# Minibinder mutations against a putative orphan protein from Pseudoalteromonas tunicata

Target sequence: MDRRTLLKKIVLFDKPEEAFCELGNFARLSKEDALLVDKNILCDVLTLYLNQQITDEDLKDWAAFVECNDEINCTLIEDFIFALANNEMIGGINSNSIVLMLTLCK

Starting binder: SEEEKRRRNKRIEEKLDKLEEKIEAGEITEEDIKELLELVEEVTDTEQAAKNVKEAIEEFRASGGKSLSKETRHKLEVVARYLKLLVRHQ

Predicted complex (target, then binder):
């Protein structure tokens, strides 16, 4: 178990509270070692929303977390992250908008 | 054709890049905001995006064609980047 694995659990909603509790046991990741959050991870998270496993607020909070965390690299999906974090200004998070995002992820 | 779609999306992305620069610099004109509204209507059916841009036009006019609030400039930035998402990833 290492810090990158714990962060990945948090990002994927895999018992995130347990993973948060354990983070303090490990040194913070450097920029070079940052967790890459890519289209594959994005697609998994969007699917959790469509399967009703997480809420629209969870998805918005996820986007804000990924965007603001120095230990996470989201540059490959920054446009999606920005849209999710500011979703109210463009019509909100709902099944139609998330299905659209999934098609754009390919 | 795929060539026509690619040219259209490139044209739209270039216009959005220029609009974002003007929004960030605080140099946007009423004509720029109207152009953004036309792009929203061309690219998406999202009513909230169009509403935000229409409200920005009204705010700009109310200022005498001089300024937008920081909040409204942020909304325009969000709309512009959303349109770029839509045209870049198709």
């Amino acid at each position: 178990m290492d810090r990158r694995t714990l962060l990945k659990k948090i990002v994927l909603f895999d018992k995130p509270e347990e993973a948060f509790c354990e983070l303090g046991n490990f040194a913070r990741l450097s920029k070079e070692d940052a967790l890459l959050v890519d289209k594959n991870i994005l697609c998994d998270v969007l699917t959790l929303y469509l399967n009703q496993q997480i809420t629209d607020e969870d998805l918005k909070d996820w986007a804000a977390f990924v965007e603001c965390n120095d230990e996470i690299n989201c540059t490959l999906i920054e446009d999606f992250i920005f849209a999710l974090a500011n979703n109210e200004m463009i019509g909100g998070i709902n099944s139609n908008s998330i299905v659209l995002m999934l098609t754009l992820c390919k | 054709s795929e060539e026509e779609k690619r040219r259209r999306n490139k044209r739209i992305e270039e216009k959005l890049d220029k609009l974002e620069e003007k929004i960030e610099a605080g140099e946007i004109t009423e004509e720029d905001i109207k152009e953004l509204l036309e792009l929203v209507e061309e690219v998406t059916d999202t009513e909230q995006a169009a509403k935000n841009v229409k409200e920005a036009i009204e705010e700009f006019r109310a200022s005498g064609g001089k300024s937008l609030s920081k909040e409204t400039r942020h909304k325009l930035e969000v709309v512009a980047r959303y349109l770029k998402l839509l045209v870049r990833h198709q």

All structures and effects described here come from computational prediction, and no binding has been measured.

## p.His89Ser

The p.His89Ser variant shows sharply reduced predicted binding and is discarded. The binder's His89, in the loop after helix 4, rests against target Phe80 and Leu104. With serine, no reliable complex is modelled, perhaps because it is too short to reach them.

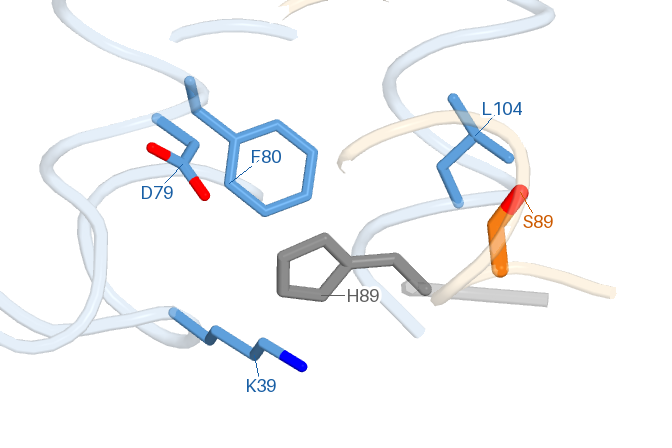
p.His89Ser near target Lys39, Asp79, Phe80 and Leu104, with the old side chain gray, the new one orange and target residues blue. These views use one predicted model apiece and draw its polar contacts as dashes; the description keeps to bonds found in a majority of the models.

## p.His74Tyr and p.Leu85Met

With p.His74Tyr and p.Leu85Met in helix 4, modelled binding rises, and both are carried forward. Tyr74 keeps histidine's hydrogen bond to target Asn86 and its contacts with Phe82 and Met89, and also packs against Asn86. Met85, longer and more flexible than leucine, retains target Asp79 and Phe80 and reaches Met101. The binder's His89 gains a hydrogen bond to target Asp79. This step cannot apportion the credit.

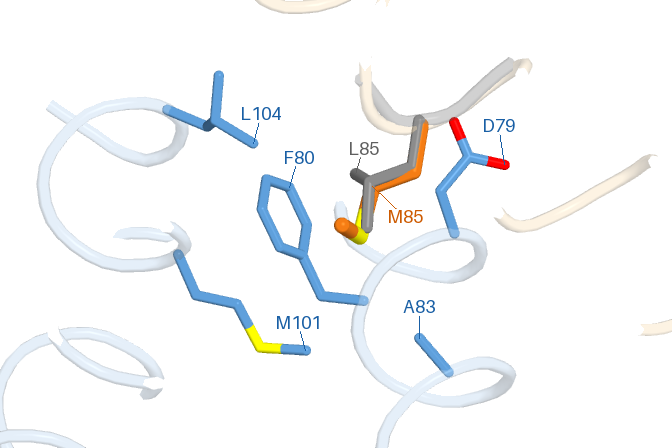
p.Leu85Met with target Asp79, Phe80, Ala83, Met101 and Leu104.

## p.Glu41Arg

With p.Glu41Arg installed, the binder is predicted to be about equivalent, and Glu41 stays. Neither side chain at this helix 2 position touches the target consistently, which probably explains why reversing the charge matters so little.

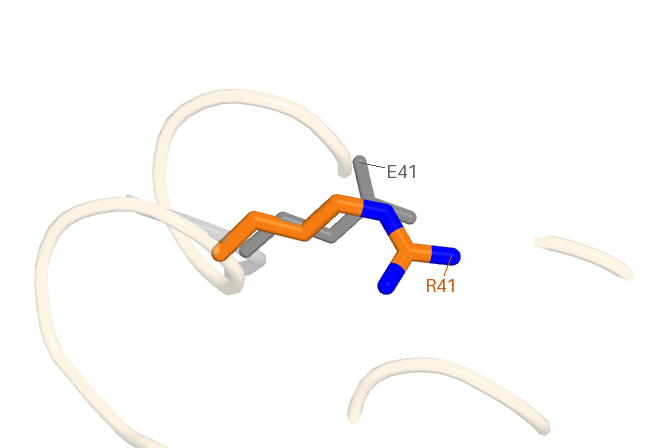
p.Glu41Arg, with no target residue close enough to draw.

## p.His89Phe

The computed outcome of p.His89Phe is a large loss of binding, so His89 stays. Phenylalanine still lies against target Phe80 and Leu104 but cannot hydrogen-bond to Asp79. A new salt bridge from binder Arg81 to that aspartate does not compensate. The position seems to need a polar group as well as reach.

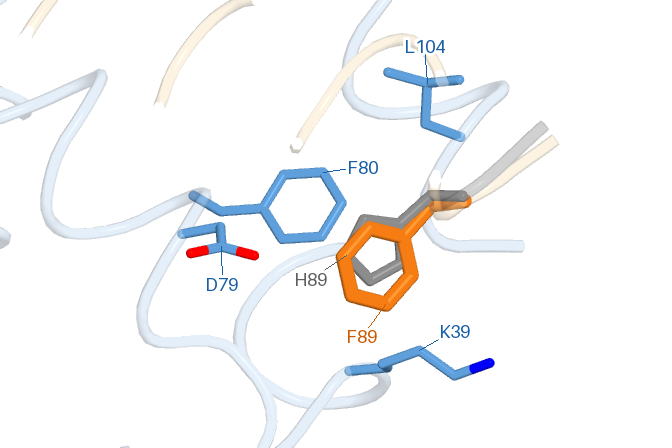
p.His89Phe with target Lys39, Asp79, Phe80 and Leu104.

## p.Glu77Ile

Predicted binding improves over the best design so far with p.Glu77Ile, which is kept. In helix 4, Glu77 only grazes target Phe82, whereas isoleucine settles against it. A nonpolar side chain plausibly suits the aromatic ring better than a carboxylate.

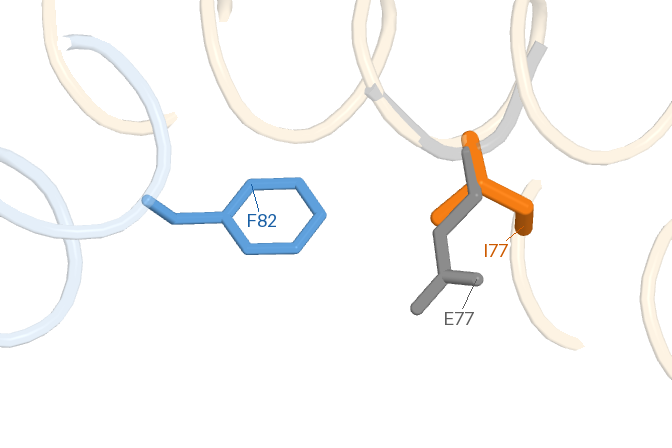
p.Glu77Ile beside target Phe82.

## p.Thr46Asn

The p.Thr46Asn variant shows improved predicted binding and becomes the best design so far. Thr46, in the loop before helix 3, leans on target Ile90, while asparagine hydrogen-bonds to that residue's backbone. This directional contact may outweigh the packing lost between binder Gln48 and target Met89.

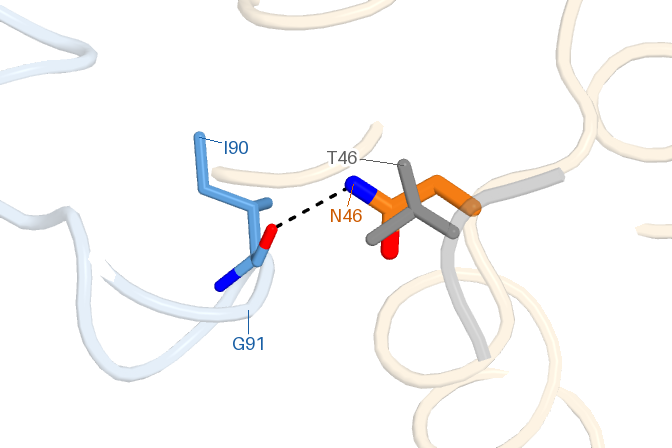
p.Thr46Asn with target Ile90 and Gly91.

## p.Val78Glu and p.Arg88His

Modelled binding drops steeply with p.Val78Glu and p.Arg88His, and neither is kept. Val78 in helix 4 nestles among target Phe82, Asn86 and Met89. Glutamate holds only Phe82 and brings its negative charge near target Glu88. At binder position 88, histidine merely brushes target Asp79, where arginine forms a salt bridge. Binder Asn46 and Gln48 also shift from target Ile90 to Met89. Either mutation could be responsible.

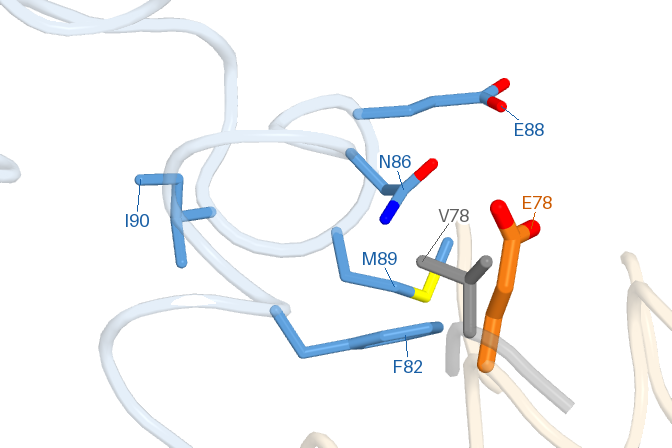
p.Val78Glu among target Phe82, Asn86, Glu88, Met89 and Ile90.

## p.Asn46Phe

With p.Asn46Phe installed, the binder is expected to be far inferior, so Asn46 remains. The ring contacts target Ile90 and Gly91 but gives up the backbone hydrogen bond. Further away, binder Tyr74 loses target Phe82 and binder Met85 loses target Met101, suggesting that bulk in this loop displaces helix 4.

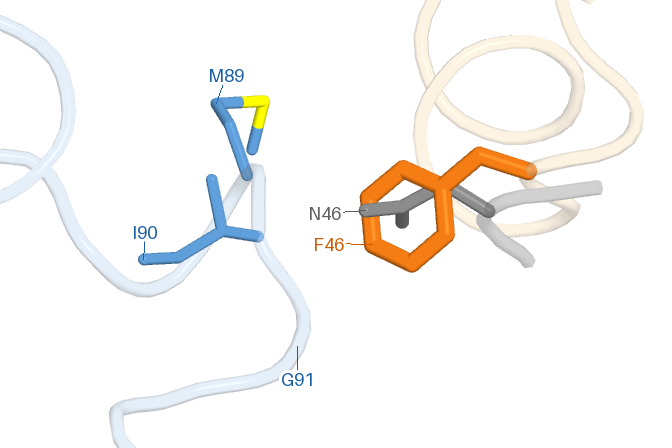
p.Asn46Phe with target Met89, Ile90 and Gly91.

## p.Lys75Leu

The predicted outcome of p.Lys75Leu is a major loss of binding, and it is dropped. Lys75 in helix 4 lies against target Met89, probably through its long hydrocarbon stem, while the shorter leucine finds no lasting contact. Binder Val79 and Tyr82 pick up Met89, but Asn46 moves its hydrogen bond from target Ile90 to Met89, and Gln48 loses target Ile90 and Gly91. The fit appears to slip.

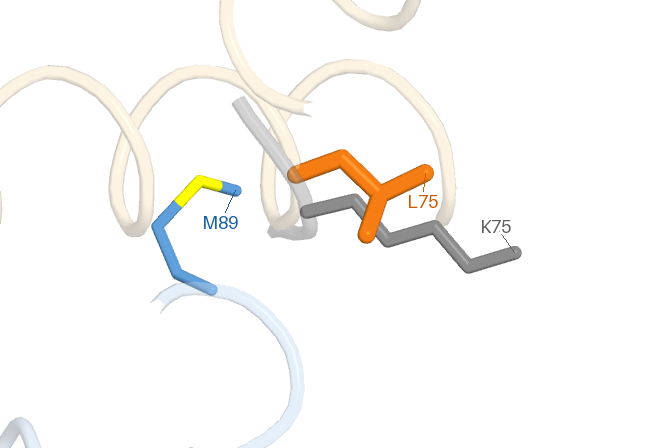
p.Lys75Leu beside target Met89.

## p.Tyr74His

Computed binding holds steady with p.Tyr74His, and Tyr74 is retained. Histidine preserves the hydrogen bond to target Asn86 and the contact with Met89, though it no longer packs against Phe82 or Asn86. Since this reversion changes so little, the earlier paired gain probably owes more to p.Leu85Met.

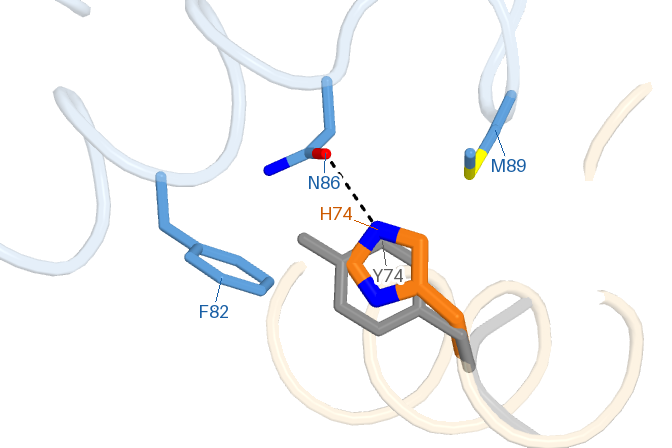
p.Tyr74His with target Phe82, Asn86 and Met89.

## p.Met85Glu

The p.Met85Glu variant shows greatly reduced predicted binding and is rejected. The binder's Met85 sits among target Asp79, Phe80, Met101 and Leu104, and with glutamate the model cannot place the binder confidently. Burying a carboxylate in a mostly hydrophobic patch, next to an aspartate, is likely to be costly.

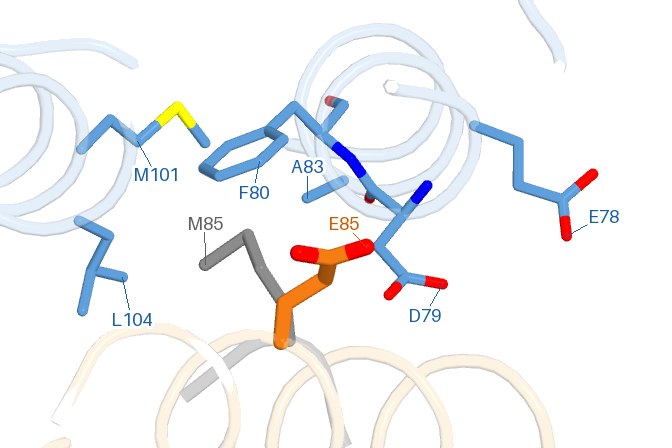
p.Met85Glu laid onto the earlier design's pose, with target Glu78, Asp79, Phe80, Ala83, Met101 and Leu104.

## p.Ile77Val

On trying p.Ile77Val, modelled binding stays about level, so Ile77 stays. Valine packs against target Phe82, which isoleucine touches only lightly in the best design so far. Either branched nonpolar residue seems adequate. With so marginal a contact, packing may not fully explain isoleucine's advantage over glutamate.

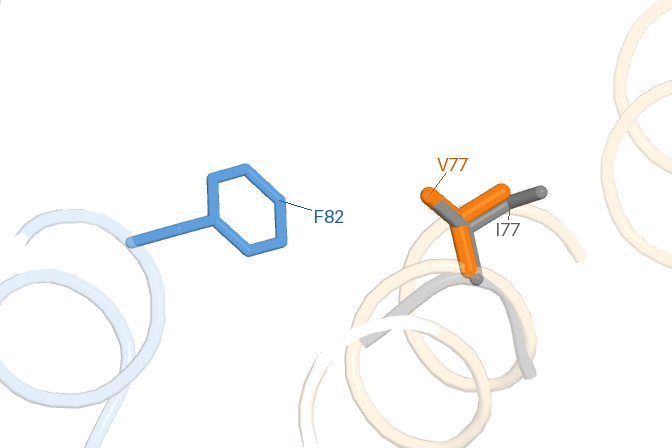
p.Ile77Val beside target Phe82.

## p.Asn46Ser and p.Tyr74Glu

With p.Asn46Ser and p.Tyr74Glu installed, the binder is predicted to be much weaker, and both are discarded. Ser46 keeps the hydrogen bond to the backbone of target Ile90. Glu74 loses tyrosine's hold on target Phe82, Asn86 and Met89, including the hydrogen bond. That makes position 74 the likelier cause, although neither mutation is tested alone.

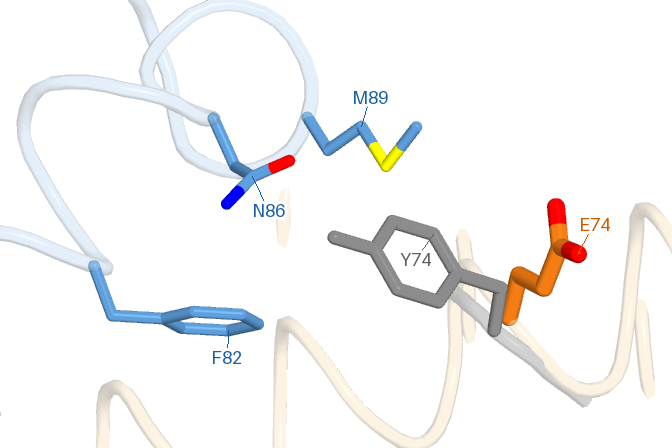
p.Tyr74Glu with target Phe82, Asn86 and Met89.

## p.Val79Gln and p.His89Arg

The computed outcome of p.Val79Gln with p.His89Arg is a severe loss of binding, and neither is adopted. No dependable binding arrangement emerges. The binder's Val79, in helix 4, has no regular target partner, whereas His89 by now hydrogen-bonds to target Lys39 and Asp79 and rests on Phe80 and Leu104. Arginine may be too long or be repelled by Lys39, but an effect of Gln79 cannot be excluded.

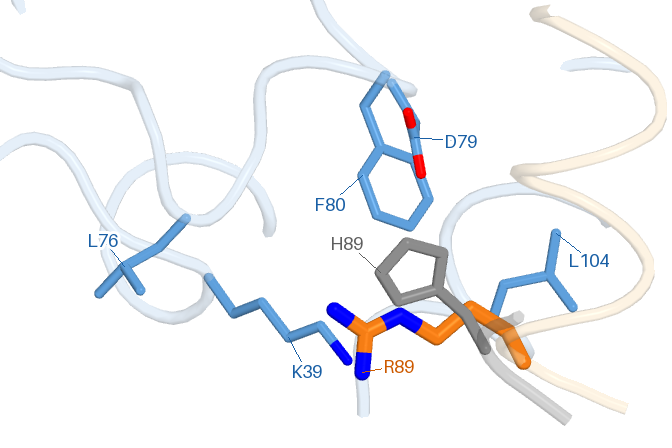
p.His89Arg laid onto the earlier design's pose, with target Lys39, Leu76, Asp79, Phe80 and Leu104.

## p.His89Asn

Predicted binding is essentially unchanged from the best design so far with p.His89Asn, and His89 is retained. Asparagine keeps the hydrogen bond to target Lys39 and the packing against Phe80 and Leu104. It loses the bond to target Asp79, which gains a salt bridge from binder Arg81. Set beside serine and phenylalanine, this suggests that medium size and polarity matter more than the ring or that particular bond.

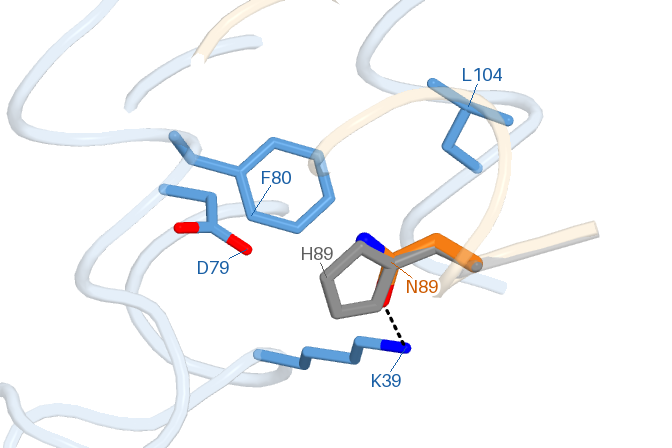
p.His89Asn with target Lys39, Asp79, Phe80 and Leu104.

## p.Asn52Leu

The p.Asn52Leu variant shows far weaker predicted binding and is not kept. Asn52 in helix 3 hydrogen-bonds to the backbone of target Met89, while leucine can only pack against that residue. Binder Asn46 switches from target Ile90 to Met89, and binder Gln48 loses target Ile90 and Gly91. Despite added packing by binder Tyr82 and Met85, the asparagine's bond seems needed to keep this region aligned.

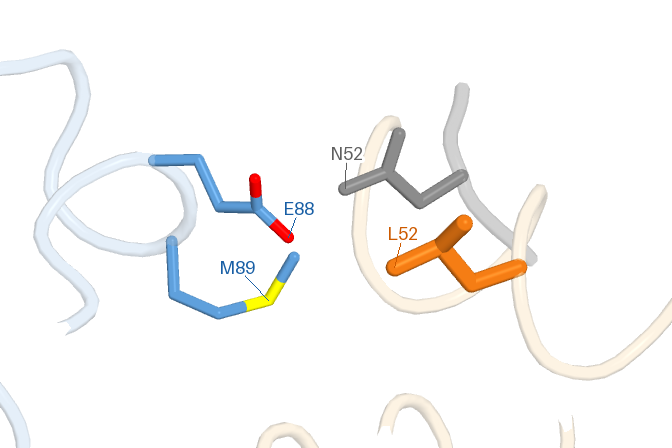
p.Asn52Leu with target Glu88 and Met89.

## The resulting design

The best design overall carries p.Thr46Asn, p.His74Tyr, p.Glu77Ile and p.Leu85Met. It is predicted to bind far better than the starting binder, with a confidently modelled interface.

Final sequence: SEEEKRRRNKRIEEKLDKLEEKIEAGEITEEDIKELLELVEEVTDNEQAAKNVKEAIEEFRASGGKSLSKETRYKLIVVARYLKMLVRHQ

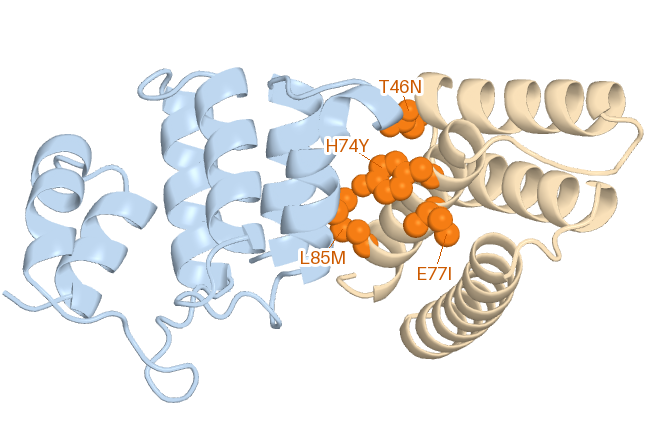
The whole final complex, with the target pale blue, the binder pale orange and side chains that differ from the start as orange spheres.

## What the target wants from a binder

Along the target's Met89 to Gly91 stretch, the predictions favor backbone hydrogen bonds from small polar side chains, here binder Asn46 and Asn52, with Gln48 and Tyr82 packing alongside.

Around target Phe82, Asn86 and Met89, they favor a hydrogen-bonding ring (tyrosine or histidine) at binder position 74, the long lysine at 75, and isoleucine or valine at 77. Binder Val78 and Arg81 complete this surface.

At target Phe80, Leu100, Met101 and Leu104, the favored partners are nonpolar, namely binder Met85 and Leu86. The charged rim of target Lys39 and Asp79 suits histidine or asparagine at binder position 89, with Arg88 pairing with the aspartate.

The predictions argue against hydrophobic replacements at binder positions 46, 52 and 89, serine at 89, leucine at 75 and glutamate at 85. Glutamate at 74 or 78, histidine at 88, and glutamine at 79 or arginine at 89 are also suspect, though each appears only in a paired mutation.